# Tuning a minibinder against an archaeal peptidase A2 domain protein

Target, the peptidase A2 domain-containing protein of Thermoplasmatales archaeon I-plasma (possibly a single domain): MPIISLEWDQSTRLFRLPVLVGIKVPSAVKTPATPPFIKAMFYLDTGSGISAVTDGEISKLGIDYNSLPTQQLAGVGGFTQGHFLTNVTFTVFTNVGPETVNLPKINVMPSEISKKVETGRGIYKRRGTQSAKMICLLGIDFLETIKGVLNLDFVNKKGEISY

Starting minibinder, 91 residues: MRVRREGDRLYVDLPETGDLLAEARLLEDGDVRIVVRPEGAVFVALGKDLTDAELRVFFDLVIARSPPEYAEALEEAFRAVRDFLRELRRR

Modelled complex:
Amino acid sequence: MPIISLEWDQSTRLFRLPVLVGIKVPSAVKTPATPPFIKAMFYLDTGSGISAVTDGEISKLGIDYNSLPTQQLAGVGGFTQGHFLTNVTFTVFTNVGPETVNLPKINVMPSEISKKVETGRGIYKRRGTQSAKMICLLGIDFLETIKGVLNLDFVNKKGEISY
Amino acid sequence: MRVRREGDRLYVDLPETGDLLAEARLLEDGDVRIVVRPEGAVFVALGKDLTDAELRVFFDLVIARSPPEYAEALEEAFRAVRDFLRELRRR
Repeated sequence: MPIISLEWDQSTRLFRLPVLVGIKVPSAVKTPATPPFIKAMFYLDTGSGISAVTDGEISKLGIDYNSLPTQQLAGVGGFTQGHFLTNVTFTVFTNVGPETVNLPKINVMPSEISKKVETGRGIYKRRGTQSAKMICLLGIDFLETIKGVLNLDFVNKKGEISY
Repeated sequence: MRVRREGDRLYVDLPETGDLLAEARLLEDGDVRIVVRPEGAVFVALGKDLTDAELRVFFDLVIARSPPEYAEALEEAFRAVRDFLRELRRR
């Protein structure tokens, strides 16, 4: 039974693993000088139906974020616009070797999201810019595609996907 | 197969033609750029964080997309690049 091991990351308090991400290119199209994959850290997120990469990571594949197709994404507080990639491959390493999974569509998110904020009250108000770095997410679509059983131990900080 | 080392650069030439099959180069930011040129195609990887197993996956993809007569030379290129990356990690 193949097992994908997940690493506990203390700084995010999430389980994660490295993934080789590639775009499945039709055989009739050549993309010279383009890497066949990039390596990115993916964080397990069972609250996401579809996996996601950041624009910073996919730029390493020579992909321009702003040229990607868009779609409306449902989320907390309503709908937002997002970009997506189709025909994506994820290669992960198991106890018995590499496993390649094809995902028909994944989300692409900006690497950094900025928002203006105010803190304090009255004459002590301060204005600033709050920003957050986005991370790559391993979603339900991956687990369903591989037919994986997820086992997480938050006491011993051990995570596995068996299939 | 001819493997040449010039400082922080590795070159792997085809034995029959002398054409450059593969090159690995240590970049200024500490990363390693790997370029493999089987006939009519160019494949690129950044190798700083690649394990031996991940490098194997890269070369398997190159071999699968290359004419079969290149397979032996590409296997030797894999070994040369792997050894080069191992050496750089020891520094």

The target site combined a loop carrying A33 and P36 with strand residues L20, F37, K39 and F93, plus neighboring P98. The binder's helix lay across it through A53, E54, V57, F58 and L61, with E54 forming a salt bridge to target K39.

All structures and binding effects here were computed, and none was tested experimentally. Every mutation was in the binder, and "the parent" means the best design up to that point.

## The binder's loops and helix near target A33 to K39

Given V42E and A53W, predicted binding dropped. In the parent, V42 rested on target A33 and A53 on target F93. The mutant could not be placed reliably, so a charge beside a nonpolar spot and an oversized ring both remained possible explanations.

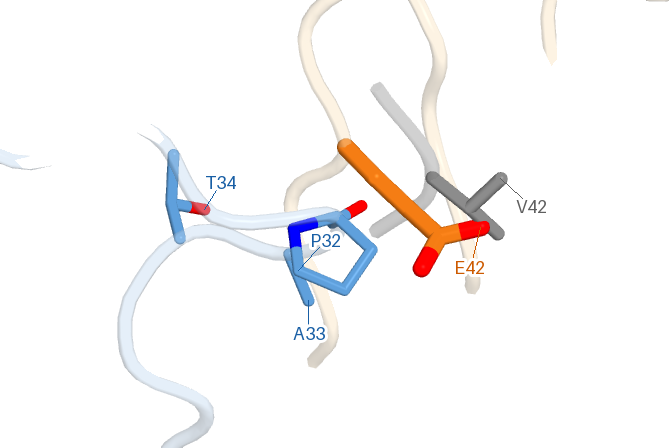
V42E near target P32, A33 and T34, with the old side chain gray, the new one orange and target residues blue. These views use one predicted model apiece and draw its polar contacts as dashes; the description keeps to bonds found in a majority of the models.

Predicted affinity for the D49F and R65Y mutant went down. Binder D49 had hydrogen-bonded through its backbone to target K39, while R65 only grazed target P36. With no dependable model of the complex, neither aromatic could be singled out.

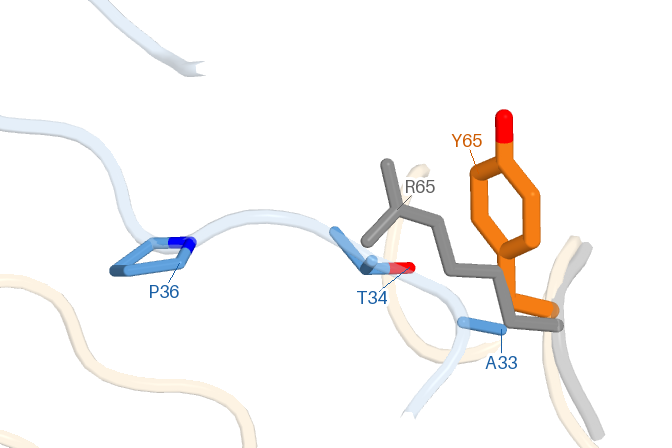
R65Y near target A33, T34 and P36.

Once D49Q and L61W were introduced, the modeled interaction stayed about the same, and the parent was retained. Q49 kept the backbone bond, while W61 held target F37 but lost P36. The binder shifted, bringing its V42 to target P32 and its D31 and L46 to target K60, perhaps offsetting that loss.

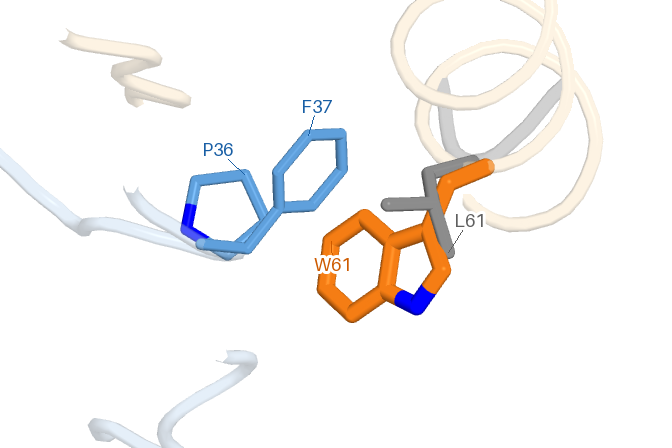
L61W beside target P36 and F37.

With T51E and L61Y, association was predicted to be favored over the parent. Binder position 51 went from no steady contact to brushing target K39, where a negative charge could help. Y61 kept target P36 but gave up F37, and binder L50 settled against K39. Both mutations were carried forward, their separate contributions unknown.

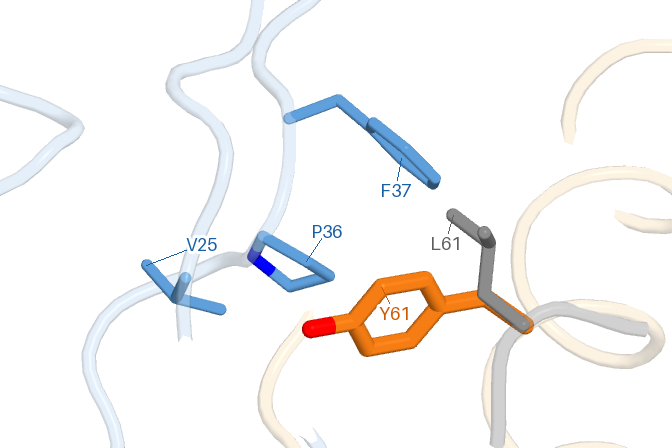
L61Y with target V25, P36 and F37.

According to the model, E39R and G40S likely diminished binding. Binder position 39 made no steady contact either way, and S40 lost only the glycine's marginal touch on target K30. Those contacts did little to explain the decline.

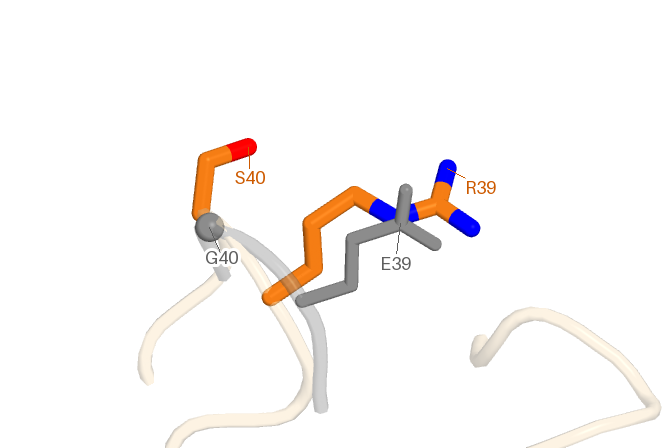
G40S and E39R, with no target residue close enough to be drawn.

## The helix facing target L20 and F93

Given L50E and F58K, predicted binding dropped sharply. Binder L50 had leaned on target K39, and F58 on target P36. No reliable arrangement emerged, but replacing two hydrophobic contacts with charges plausibly made the surface costly to bury.

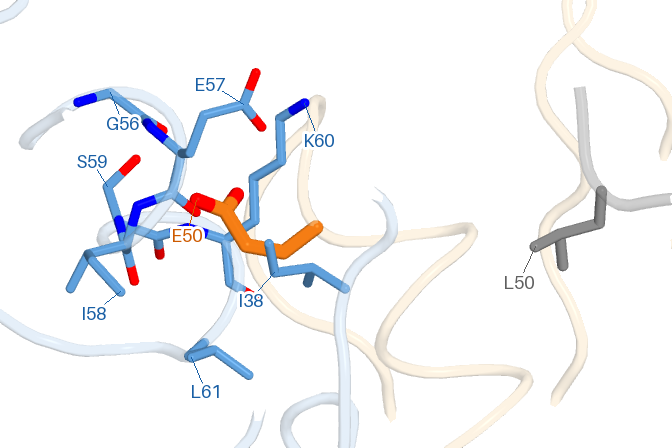
L50E overlaid on the parent's pose, near target I38 and G56 through L61.

Predicted affinity for the E54K and V57I mutant went far down. Binder E54 had paired with target K39 and packed against L20 and F93, while V57 touched target L20, F93 and P98. The mutant's position was uncertain. A lysine facing K39 was the likelier problem, though isoleucine was never tested alone.

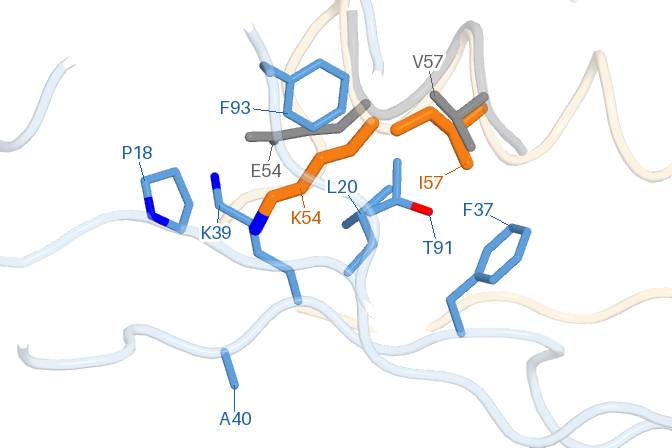
V57I and E54K overlaid on the parent's pose, near target L20, F37, K39 and F93.

Once L46V and V57Y were introduced, the modeled interaction strengthened, and this mutant became the parent. Binder L46 had made no steady contact, whereas V46 formed backbone hydrogen bonds with target F37 and K39 and packed on K60. Valine favors strands, which may have helped this pairing. Y57 kept the old contacts and reached target F37 and T91, covering more of the largely nonpolar patch. Binder F43 and Y61 also met target T34, although binder K48 came close to the like-charged target K60.

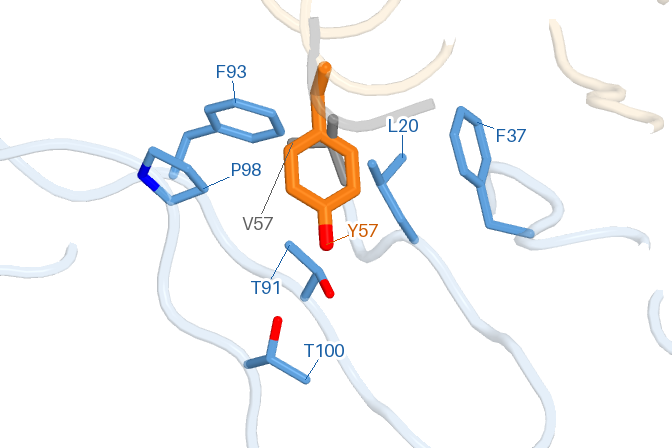
V57Y among target L20, F37, T91, F93, P98 and T100.

With A45Q and E54D, association was predicted to be strongly disfavored relative to the parent. Q45 still touched target F37, but put a polar amide against its ring. D54 kept the salt bridge to target K39 while losing F93. The right charge apparently was not enough, though either mutation could have caused the loss.

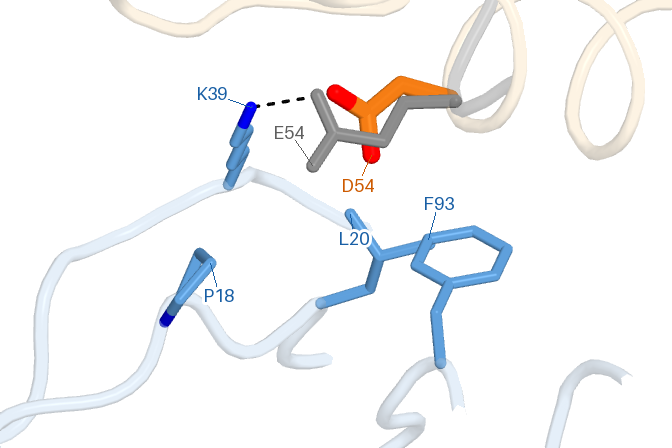
E54D with target P18, L20, K39 and F93.

## The strand and loop near target K39 and K60

In the model, G47I and K48F likely diminished binding by a wide margin. I47 lost the glycine's light touch on target K39, while F48 packed there and removed the like-charge pairing with target K60. However, binder L50 left K39, and binder F43 and Y61 left target T34. The bulkier residues may have disturbed how the strand sat.

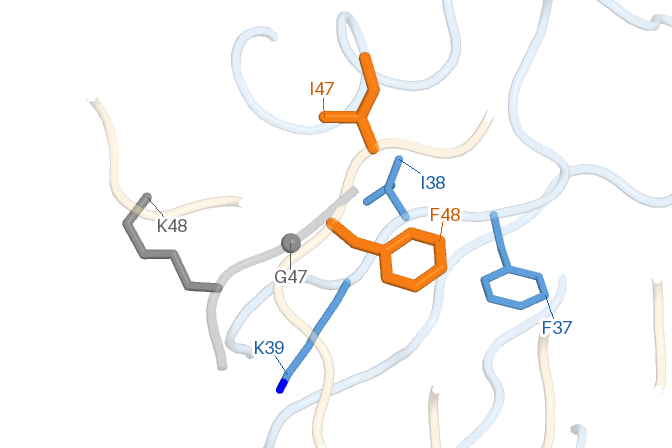
K48F and G47I near target F37, I38 and K39, with the parent overlaid on the new pose.

Given L50Q and F58M, predicted binding fell steeply. Q50 only skimmed target K39, and M58 stayed on target F37, where the phenylalanine now sat in the parent. The binder moved, losing the backbone bond from V46 to target F37 and the contact from F43 to target T34. Leucine and the rigid ring may have helped hold it in place.

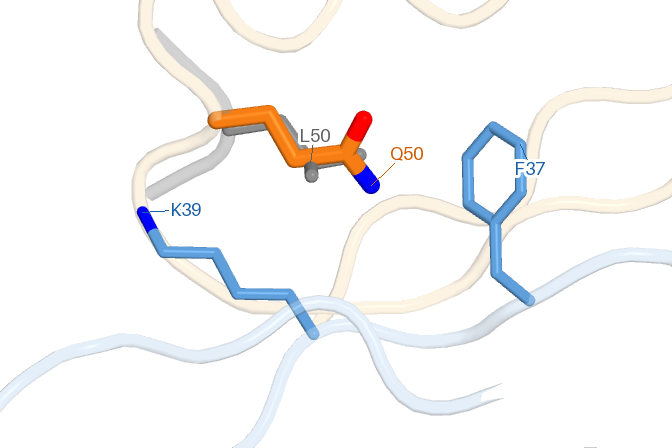
L50Q near target F37 and K39.

Predicted affinity for the D31E and D49S mutant went down substantially. Yet E31 preserved the packing and salt bridge with target K60, S49 preserved the backbone bond to target K39, and binder K48 moved away from K60. The contacts did not account for this result.

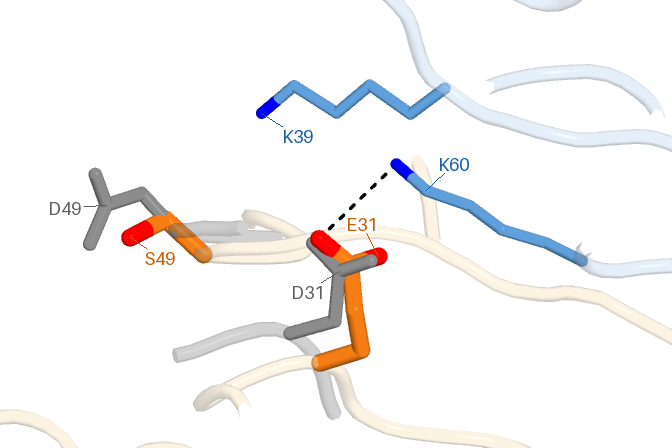
D31E and D49S with target K39 and K60.

Once D31Q and Y61A were introduced, the modeled interaction weakened. Q31 still packed on target K60 but traded the salt bridge for a hydrogen bond, and A61 lost target T34. Either could have mattered, even though binder K48 no longer sat close to K60.

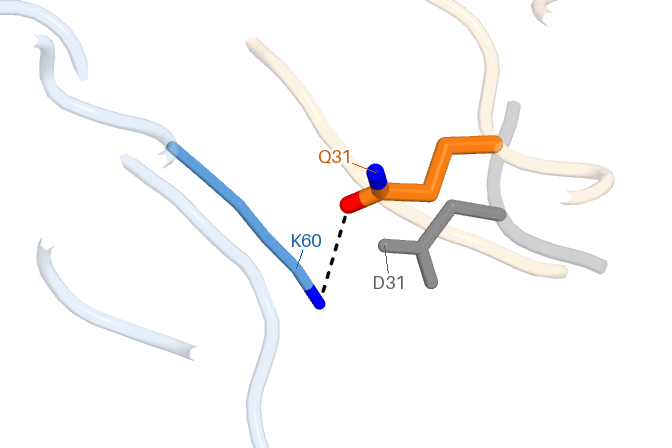
D31Q beside target K60.

With V46Y and L50I, predicted association was on par with the parent, which was kept. Y46 retained the backbone bond to target K39 and the packing on K60, but not the bond to F37. I50 loosened from K39. Binder K48 again drew away from target K60, possibly compensating.

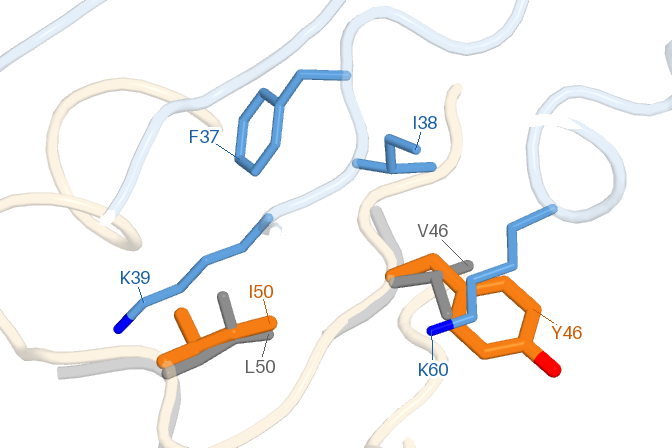
V46Y and L50I with target F37, I38, K39 and K60.

## Side chains around target F37

The model suggested that Y57L and F58Y greatly diminished binding. Binder Y57 had spanned the patch from target F37 to P98, and F58 had also touched F37. The mutant had no trustworthy placement. Leucine may have covered too little surface, or the new hydroxyl at 58 may have fit poorly.

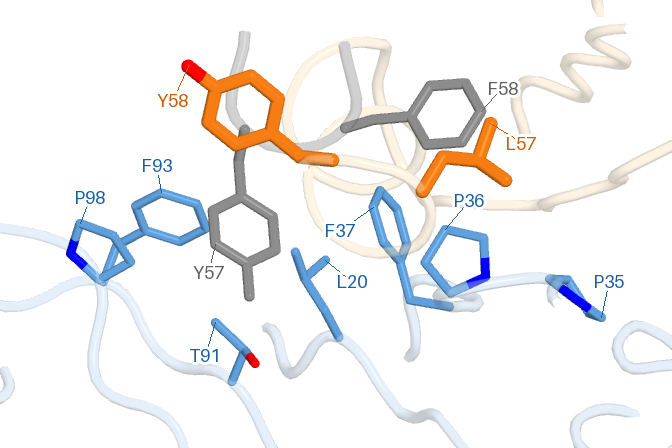
Y57L and F58Y overlaid on the parent's pose, near target L20, P36, F37, F93 and P98.

Given A45M and Y61S, predicted binding rose, and both mutations were carried forward. Binder A45 had touched only target F37, while the longer, nonpolar methionine also reached L20. S61 left target T34 and just brushed F37, but binder R65 took up T34 and binder F43 gained target A33. Better hydrophobic filling was a plausible cause, and a large residue at 61 appeared dispensable here.

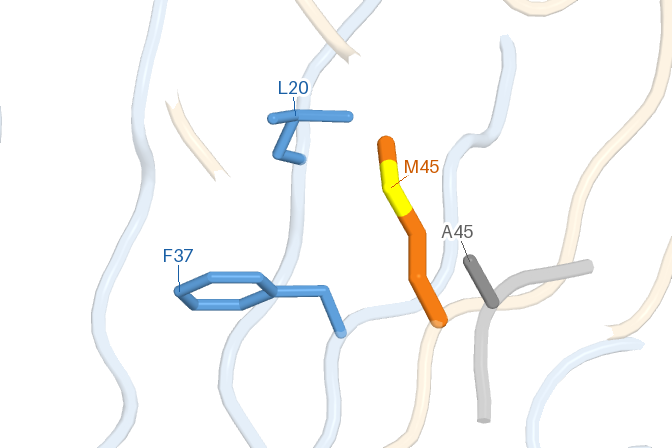
A45M with target L20 and F37.

Predicted affinity for the E54V and Y57F mutant went down. V54 kept target L20 and F93 but lost K39, salt bridge included. F57 covered the patch and picked up L20, but lacked the hydrogen bond that the parent's Y57 now made to target T100. Binder V44 also left target P36. Nonpolar packing seemingly could not replace the polar contacts.

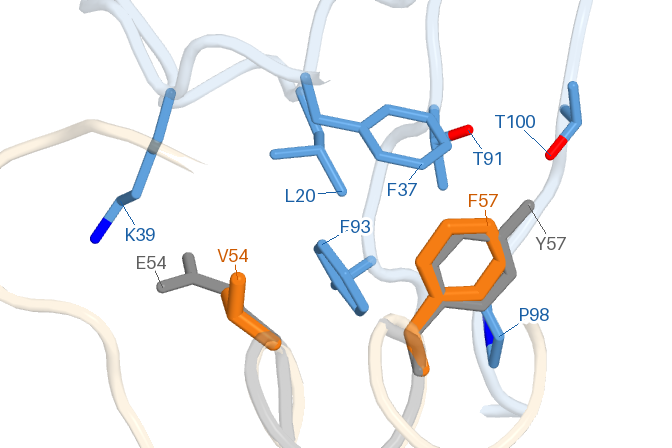
Y57F and E54V among target L20, F37, K39, F93 and T100.

## What the target wants from a binder

The best design overall was the A45M and Y61S mutant, which differed from the start by A45M, L46V, T51E, V57Y and L61S. Its predicted binding was far better than the starting design's, and its interface was modeled with confidence.

Final sequence: MRVRREGDRLYVDLPETGDLLAEARLLEDGDVRIVVRPEGAVFVMVGKDLEDAELRYFFDSVIARSPPEYAEALEEAFRAVRDFLRELRRR

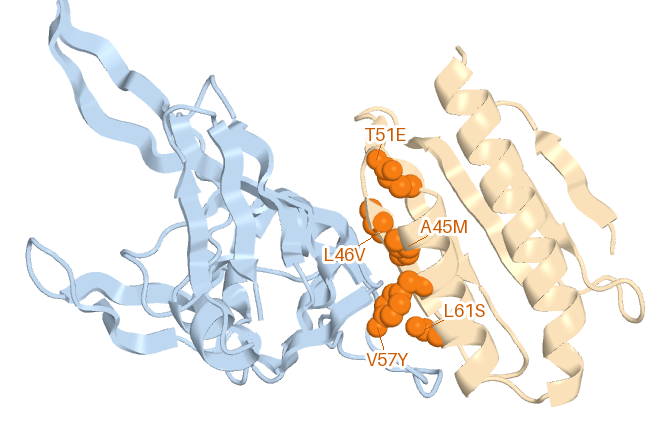
The final complex, with the target pale blue, the binder pale orange and side chains that differ from the start as orange spheres.

The predictions favored a binder strand, V44 through V46, paired by its backbone with target F37 and K39, with binder F43 resting on target A33 and T34. They also favored hydrophobic cover over target L20, F37 and F93: methionine at binder 45, phenylalanine at 58, and tyrosine at 57, whose hydroxyl could reach target T100.

For the target's lysines, the preferred partners were binder E54 and L50 at K39, and binder D31 at K60. Glutamate at 54 offered both charge and reach, and every mutant that replaced it fared worse. Binder positions 46 and 61 accepted side chains of quite different sizes.

The changes to avoid, by these predictions, were polar or charged residues at binder 50 and 58, glutamine at 45, loss of the ring at 57, and bulky hydrophobic residues at 47 and 48. Since mutations came in pairs, each single-position preference remained an inference.